Designing a nanobody against an archaeal cofactor biosynthesis protein

The target is a dinitrogenase iron-molybdenum cofactor biosynthesis domain-containing protein from a Micrarchaeota archaeon.

Target sequence: MIEEYSFGRIVISGKEYSNDVILIGGKVYPEWWRRKGHFLSREDLGPILKAQIRTLIIGKGYNSVMRIGEDVREYCREKGIELIELGSREAVEKVNELMWGKRHATKDDADSAKPAKGIAAGIHLTC

Starting nanobody, numbered sequentially along the chain: QVQLQESGGGLVQAGGSLRLSCAASGSISGFYQLDWDRQAPGKQRELVATIRFNGGTRYADSVKGRFTISRDNAKNTVYLQMNSLKPEDTAVYYCNAQVITRSRREEEYWGQGTQVTVSS

A model of the two together, with the target as the first chain:
Amino acid sequence: MIEEYSFGRIVISGKEYSNDVILIGGKVYPEWWRRKGHFLSREDLGPILKAQIRTLIIGKGYNSVMRIGEDVREYCREKGIELIELGSREAVEKVNELMWGKRHATKDDADSAKPAKGIAAGIHLTC
Amino acid sequence: QVQLQESGGGLVQAGGSLRLSCAASGSISGFYQLDWDRQAPGKQRELVATIRFNGGTRYADSVKGRFTISRDNAKNTVYLQMNSLKPEDTAVYYCNAQVITRSRREEEYWGQGTQVTVSS
């Protein structure tokens, strides 16, 4: 689960990341690179395009600078995927809620929790 | 308002080298991302190289190992070193910058381009 988030920094299951991340069913794909850093296009979804998901959560950055391309919105509509777009602080909270459930996790509970299938997220850590 | 001006293009024999410069009208230390793109006649514009504020770089597969992007913040200039040039590298090369404004929006600026022609 996501334990901490601040500008440019996220801690997931005890590991620290300083670059943008994708999460699919609890698996972290680090160093998520988009062609334009504050614009999300369909091709930037990477491993999400091959995943069976029902909900995609996009963290648009600490200051919500990132815009989501119409091609991503169309992709989600075509696949019946609920697109949830939030500032990255709220996106982290939503990922924990939907992927791991709302909880008062101890470290042991967090490490052993089974993440919900069908949830993916892309989280922009900076602006 | 940022202005970008490319220079260093020209005619070169295959196997030769050129260094492109992109001079900015203001400080580039706060720029989020700077790109070199190119467009050959009758083709779509394509990304060639990217450098981001944290120093991260990416290259098109067709230029990996031959081209190097770099920046000099003191000179407000981004460079593209192009080695082992091929006729297929012939194109107009454009400099592009992405800047986060005070209103927390991303603005994109383009230079006017510089022609690179590689003869066999």

All structures and binding effects described here are computed, not measured.

The first mutant combines R58Y in CDR2 with I100P in CDR3. The starting nanobody has no reliable pose, so neither old residue has known contacts. The mutant comes out behind in the prediction. It too lacks a dependable pose, leaving the result unexplained, and the start remains the working design.

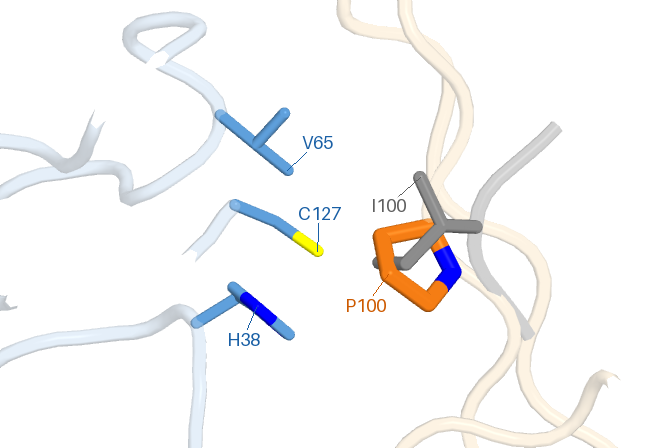
I100P near target His38, Val65 and Cys127, with the old side chain gray, the new one orange and target residues blue. Only one of the repeated predictions is pictured each time, with dashes for its possible hydrogen bonds; the discussion ignores those that don't recur across predictions.

G56R replaces a CDR2 glycine, again with no contacts to go on. The modelled interaction gets stronger, and a credible pose appears. Arg56 forms a salt bridge with target Glu31, hydrogen-bonds to target Asn19, and lies against both Asn19 and Trp33. A long side chain with a positive tip probably anchors the loop where glycine offers nothing. This becomes the working design.

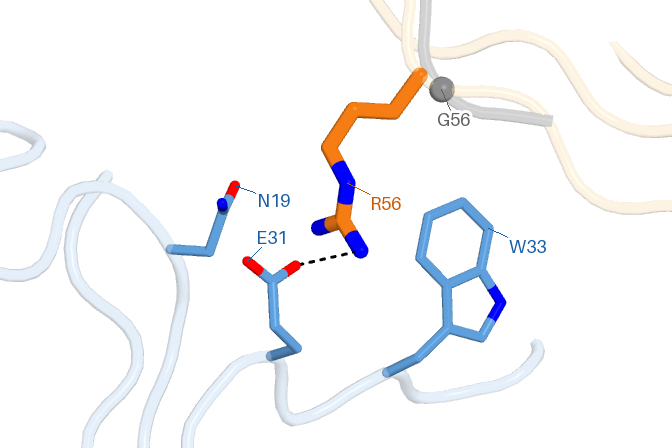
G56R with target Asn19, Glu31 and Trp33.

R58G removes a CDR2 side chain that rests on target Trp33. This mutant falls far behind in the prediction, with no convincing pose. Arginine can lie along an aromatic ring, and losing that cover, perhaps along with some loop rigidity, is the likely cost.

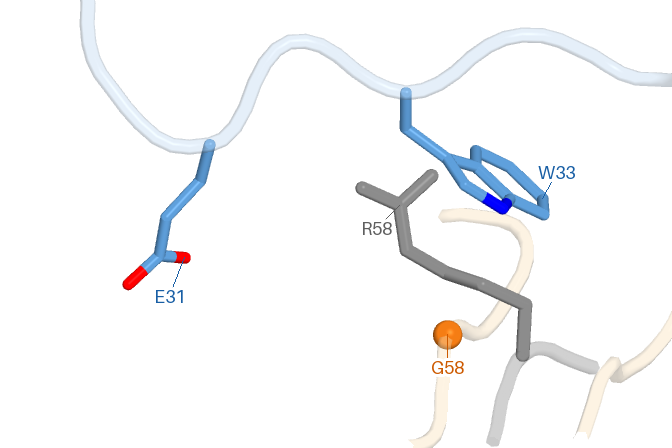
R58G with target Glu31 and Trp33.

Next come I100Y and R104N, both in CDR3. Ile100 sits against target His38, Val65 and Cys127, while Arg104 touches target Asn63. The modelled interaction weakens. Tyr100 keeps the Val65 and Cys127 contacts and hydrogen-bonds to Asn63, but leaves His38. Asn104 only grazes Asn63 and Val65. The new hydrogen bond seems not to repay the lost packing, though either change could be responsible.

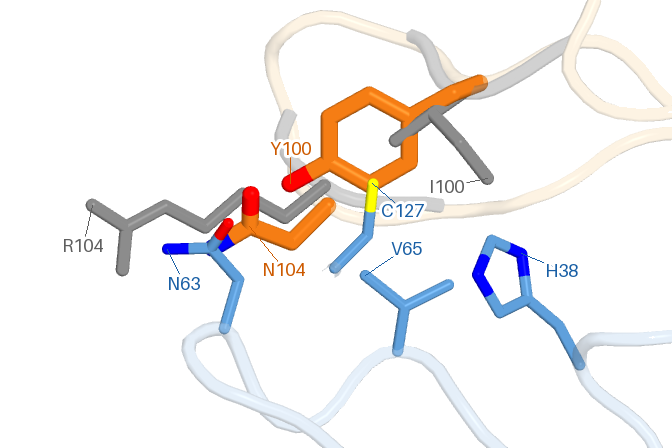
I100Y and R104N with target His38, Asn63, Val65 and Cys127.

Q33I is paired with R104L. In CDR1, Gln33 hydrogen-bonds to the backbone of target Arg35 and Gly37, and Arg104 again starts against target Asn63. The prediction puts the pair far behind, without a reliable pose. Isoleucine's side chain cannot make those hydrogen bonds, which is a plausible cause, but Leu104 may contribute.

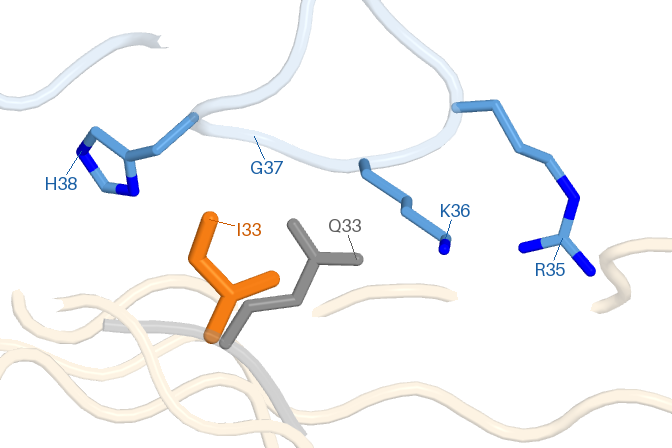
Q33I with target Arg35, Lys36, Gly37 and His38.

Another mutant carries Y32E in CDR1 and F53H in CDR2. Tyr32 lies against target Gly37 and His38, whereas Phe53 just brushes target Thr126. The modelled interaction becomes much weaker and the pose uncertain. Tyr32 has more contact to lose, so its ring is the likelier loss, although the changes are not separated.

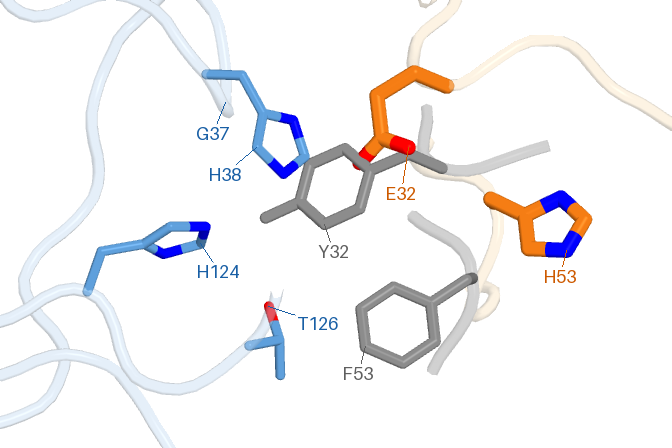
Y32E and F53H with target Gly37, His38, His124 and Thr126.

Q33S alters only the glutamine that bonds to the backbone of target Arg35 and Gly37. It comes out far behind in the prediction, and no dependable pose remains. Serine is polar but short, while the isoleucine tried earlier is nonpolar. The position appears to need both reach and hydrogen bonding.

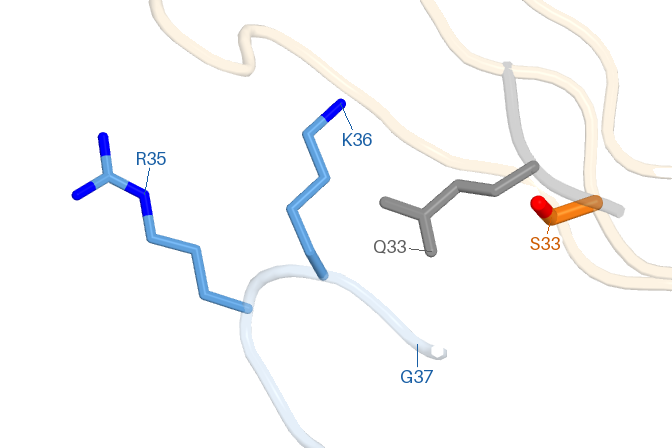
Q33S with target Arg35, Lys36 and Gly37.

Q98E, R105T and E106A arrive together in CDR3. Gln98 touches target Lys36, Arg105 has no lasting partner, and Glu106 both packs against and hydrogen-bonds to target His38. This mutant comes out ahead in the prediction. Glu98 hydrogen-bonds to His38 and to the backbone of target Gly37 and His38. Ala106 stays against His38, and Thr105 skims target Val65. A carboxylate suits backbone NH groups, so moving the acid from position 106 to 98 may grip this loop better, though no change earns the credit alone. All three enter the working design.

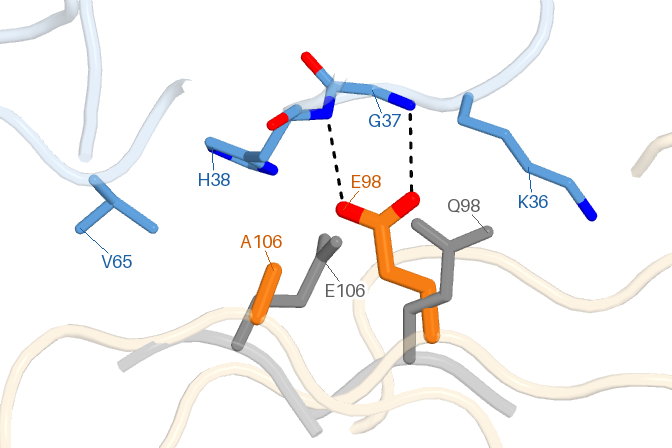
Q98E and E106A with target Lys36, Gly37, His38 and Val65.

N54D in CDR2 accompanies E108D in CDR3. Asn54 lightly touches target Asn19, and Glu108 forms a salt bridge with target Lys36. The modelled interaction strengthens. Both new aspartates keep the old contacts, while binder Arg56 regains packing against target Asn19 and binder Glu98 settles against target Gly37. The loops may sit more snugly, but the changed residues' own contacts do not explain the gain. Both changes are carried forward.

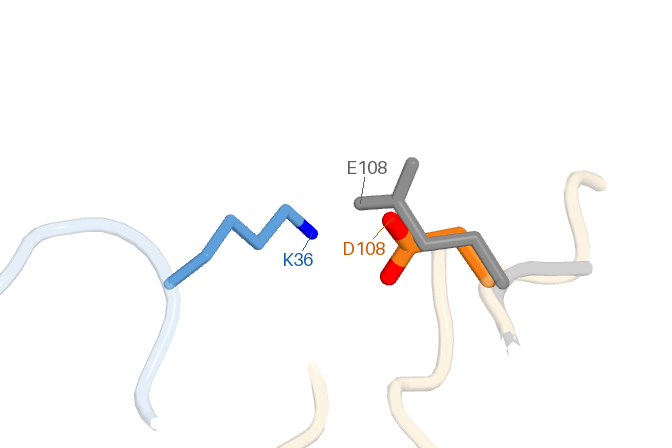
E108D with target Lys36.

R58S, E98L and I100V make up the next mutant. Arg58 rests on target Trp33, Glu98 bonds to target Gly37 and His38, and Ile100 contacts target His38, Val65 and Cys127. The result is a much weaker modelled interaction with no trustworthy pose. Leucine cannot replace the acid's hydrogen bonds, and serine and valine offer less surface, so any of the three could matter.

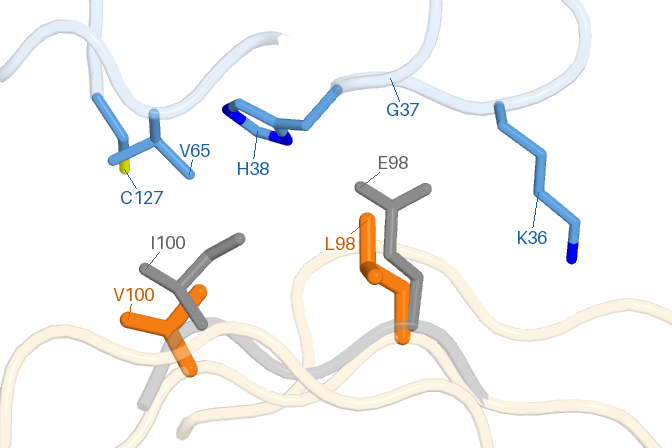
E98L and I100V, laid onto the earlier design's pose, with target Lys36, Gly37, His38, Val65 and Cys127.

R52I changes a CDR2 arginine that lies against target Trp33 and hydrogen-bonds to the backbone of target Arg34. In the prediction it drops far behind. Ile52 hardly reaches Trp33, although binder Leu47 now touches that ring. Binder Arg56 loses its contact with Trp33 and its salt bridge to target Glu31, and binder Asp108 loses its bridge to target Lys36. Arg52 therefore seems to position much of the interface.

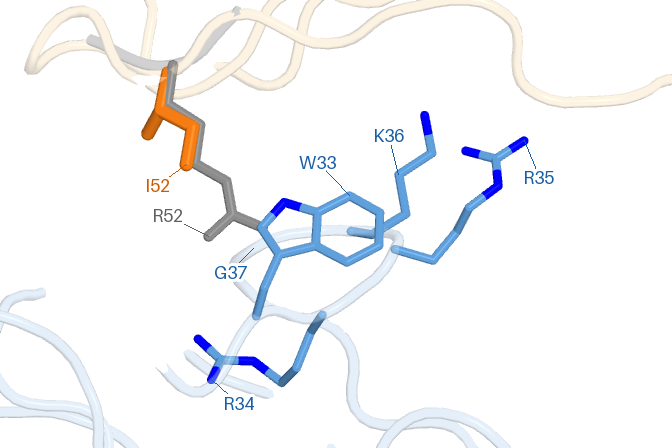
R52I with target Trp33, Arg34, Arg35, Lys36 and Gly37.

R52Y, R56Y and R58N replace the CDR2 arginines around target Trp33. Arg52 also bonds to the backbone of target Arg34, and Arg56 engages target Asn19 and Glu31. The modelled interaction gets far weaker, and the pose can no longer be trusted. Neutral rings and a short amide probably cannot reproduce arginine's combination of length, charge and hydrogen bonding.

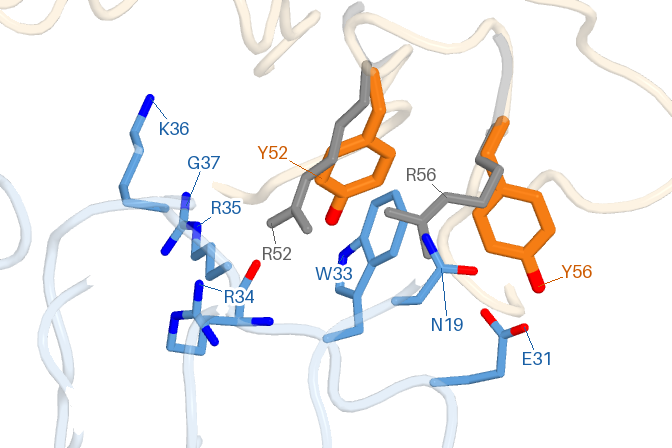
R52Y and R56Y, laid onto the earlier design's pose, with target Asn19, Glu31, Trp33 and Arg34 through Gly37.

Now consider Y32S, E98A and D108L. Tyr32 and Glu98 both engage target Gly37 and His38, and Asp108 pairs with target Lys36. This combination lands far behind in the prediction, in a different pose. Ser32 now touches target Phe7, Ala98 meets target Cys127, and Leu108 lies against target His38 and Val65. Removing the ring and both acids likely releases the original loop, and the new contacts seem poor compensation.

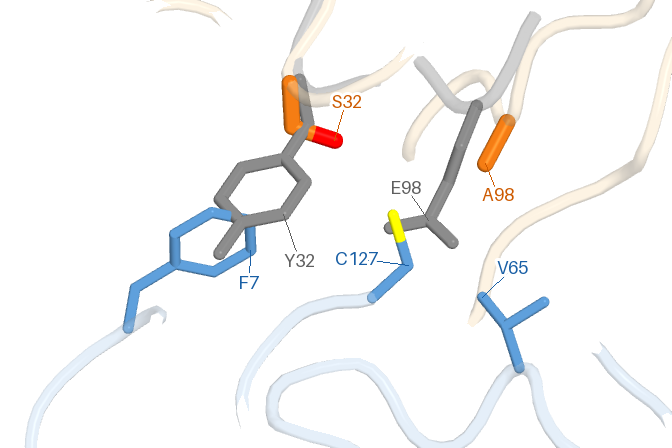
E98A and Y32S with target Phe7, Val65 and Cys127, the old binder laid onto the new pose.

R58V and R104V replace arginines that touch target Trp33 and Asn63, respectively. The modelled interaction is much weaker. Val58 still meets Trp33, and Val104 touches both Asn63 and target Val65. Elsewhere, however, packing is lost between binder Arg56 and target Asn19, binder Glu98 and target Gly37, and binder Ile100 and target Val65. The short, branched side chains may preserve local contact while unsettling their neighbours.

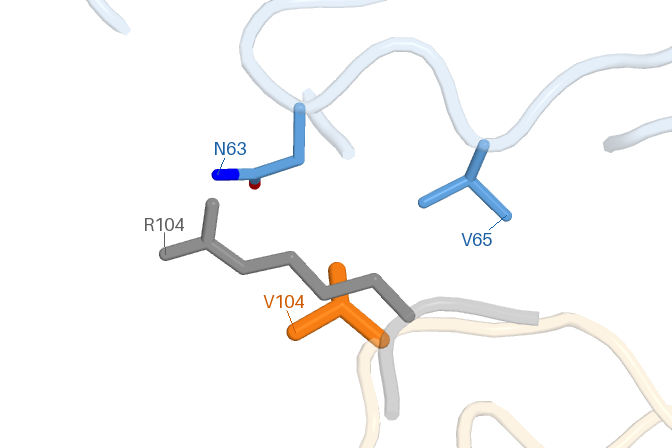
R104V with target Asn63 and Val65.

Y32H and D35L both fall in CDR1. Tyr32 covers target Gly37 and His38, and Asp35 forms a salt bridge with target Lys36. The mutant comes out far behind in the prediction, with no reliable pose. Leucine removes a charge partner for the lysine and histidine offers a smaller ring, but their effects cannot be told apart.

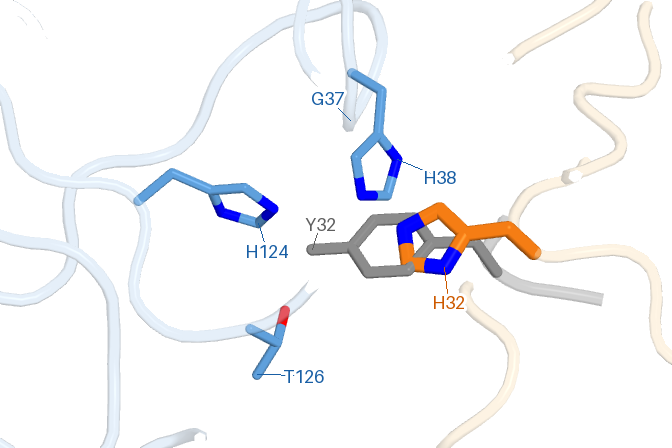
Y32H with target Gly37, His38, His124 and Thr126.

The best design overall carries N54D, G56R, Q98E, R105T, E106A and E108D. It is far ahead of the start in the prediction and has a confidently modelled interface.

Final sequence: QVQLQESGGGLVQAGGSLRLSCAASGSISGFYQLDWDRQAPGKQRELVATIRFDGRTRYADSVKGRFTISRDNAKNTVYLQMNSLKPEDTAVYYCNAEVITRSRTAEDYWGQGTQVTVSS

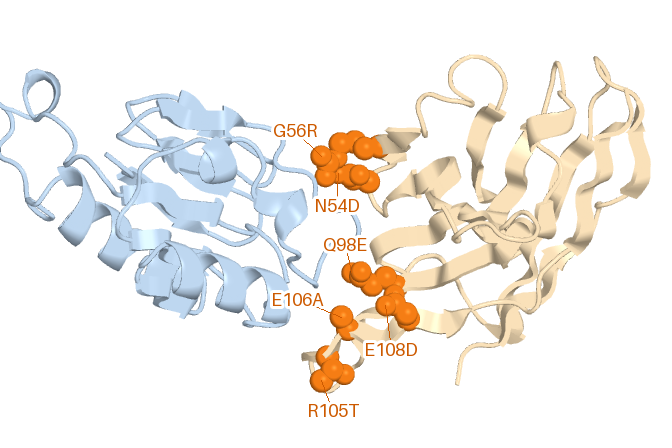
The final complex, with the target pale blue, the binder pale orange and side chains that differ from the start as orange spheres.

The predictions favor a binder that grips the target loop from Glu31 to His38. Around target Trp33 they favor arginines at binder positions 52, 56 and 58, with Arg52 also bonding to the backbone of target Arg34 and Arg56 pairing with target Glu31. Binder Gln33 supplies the polar reach to the backbone of target Arg35 and Gly37. These four positions have the clearest support, since each was changed alone.

The contacts and combined changes also point to acids facing the loop's basic residues: binder Asp35 and Asp108 at target Lys36, and framework Asp37 at target Arg35, although that aspartate was never varied. Target Gly37 and His38 appear to suit an acid at binder position 98 and a tyrosine at 32. Binder Ile100 adds nonpolar packing against target His38, Val65 and Cys127, with binder Arg104 nearby at target Asn63. The predictions argue against shortening the CDR2 arginines or Gln33, and against trading the interface's charged and hydrogen-bonding side chains for nonpolar ones.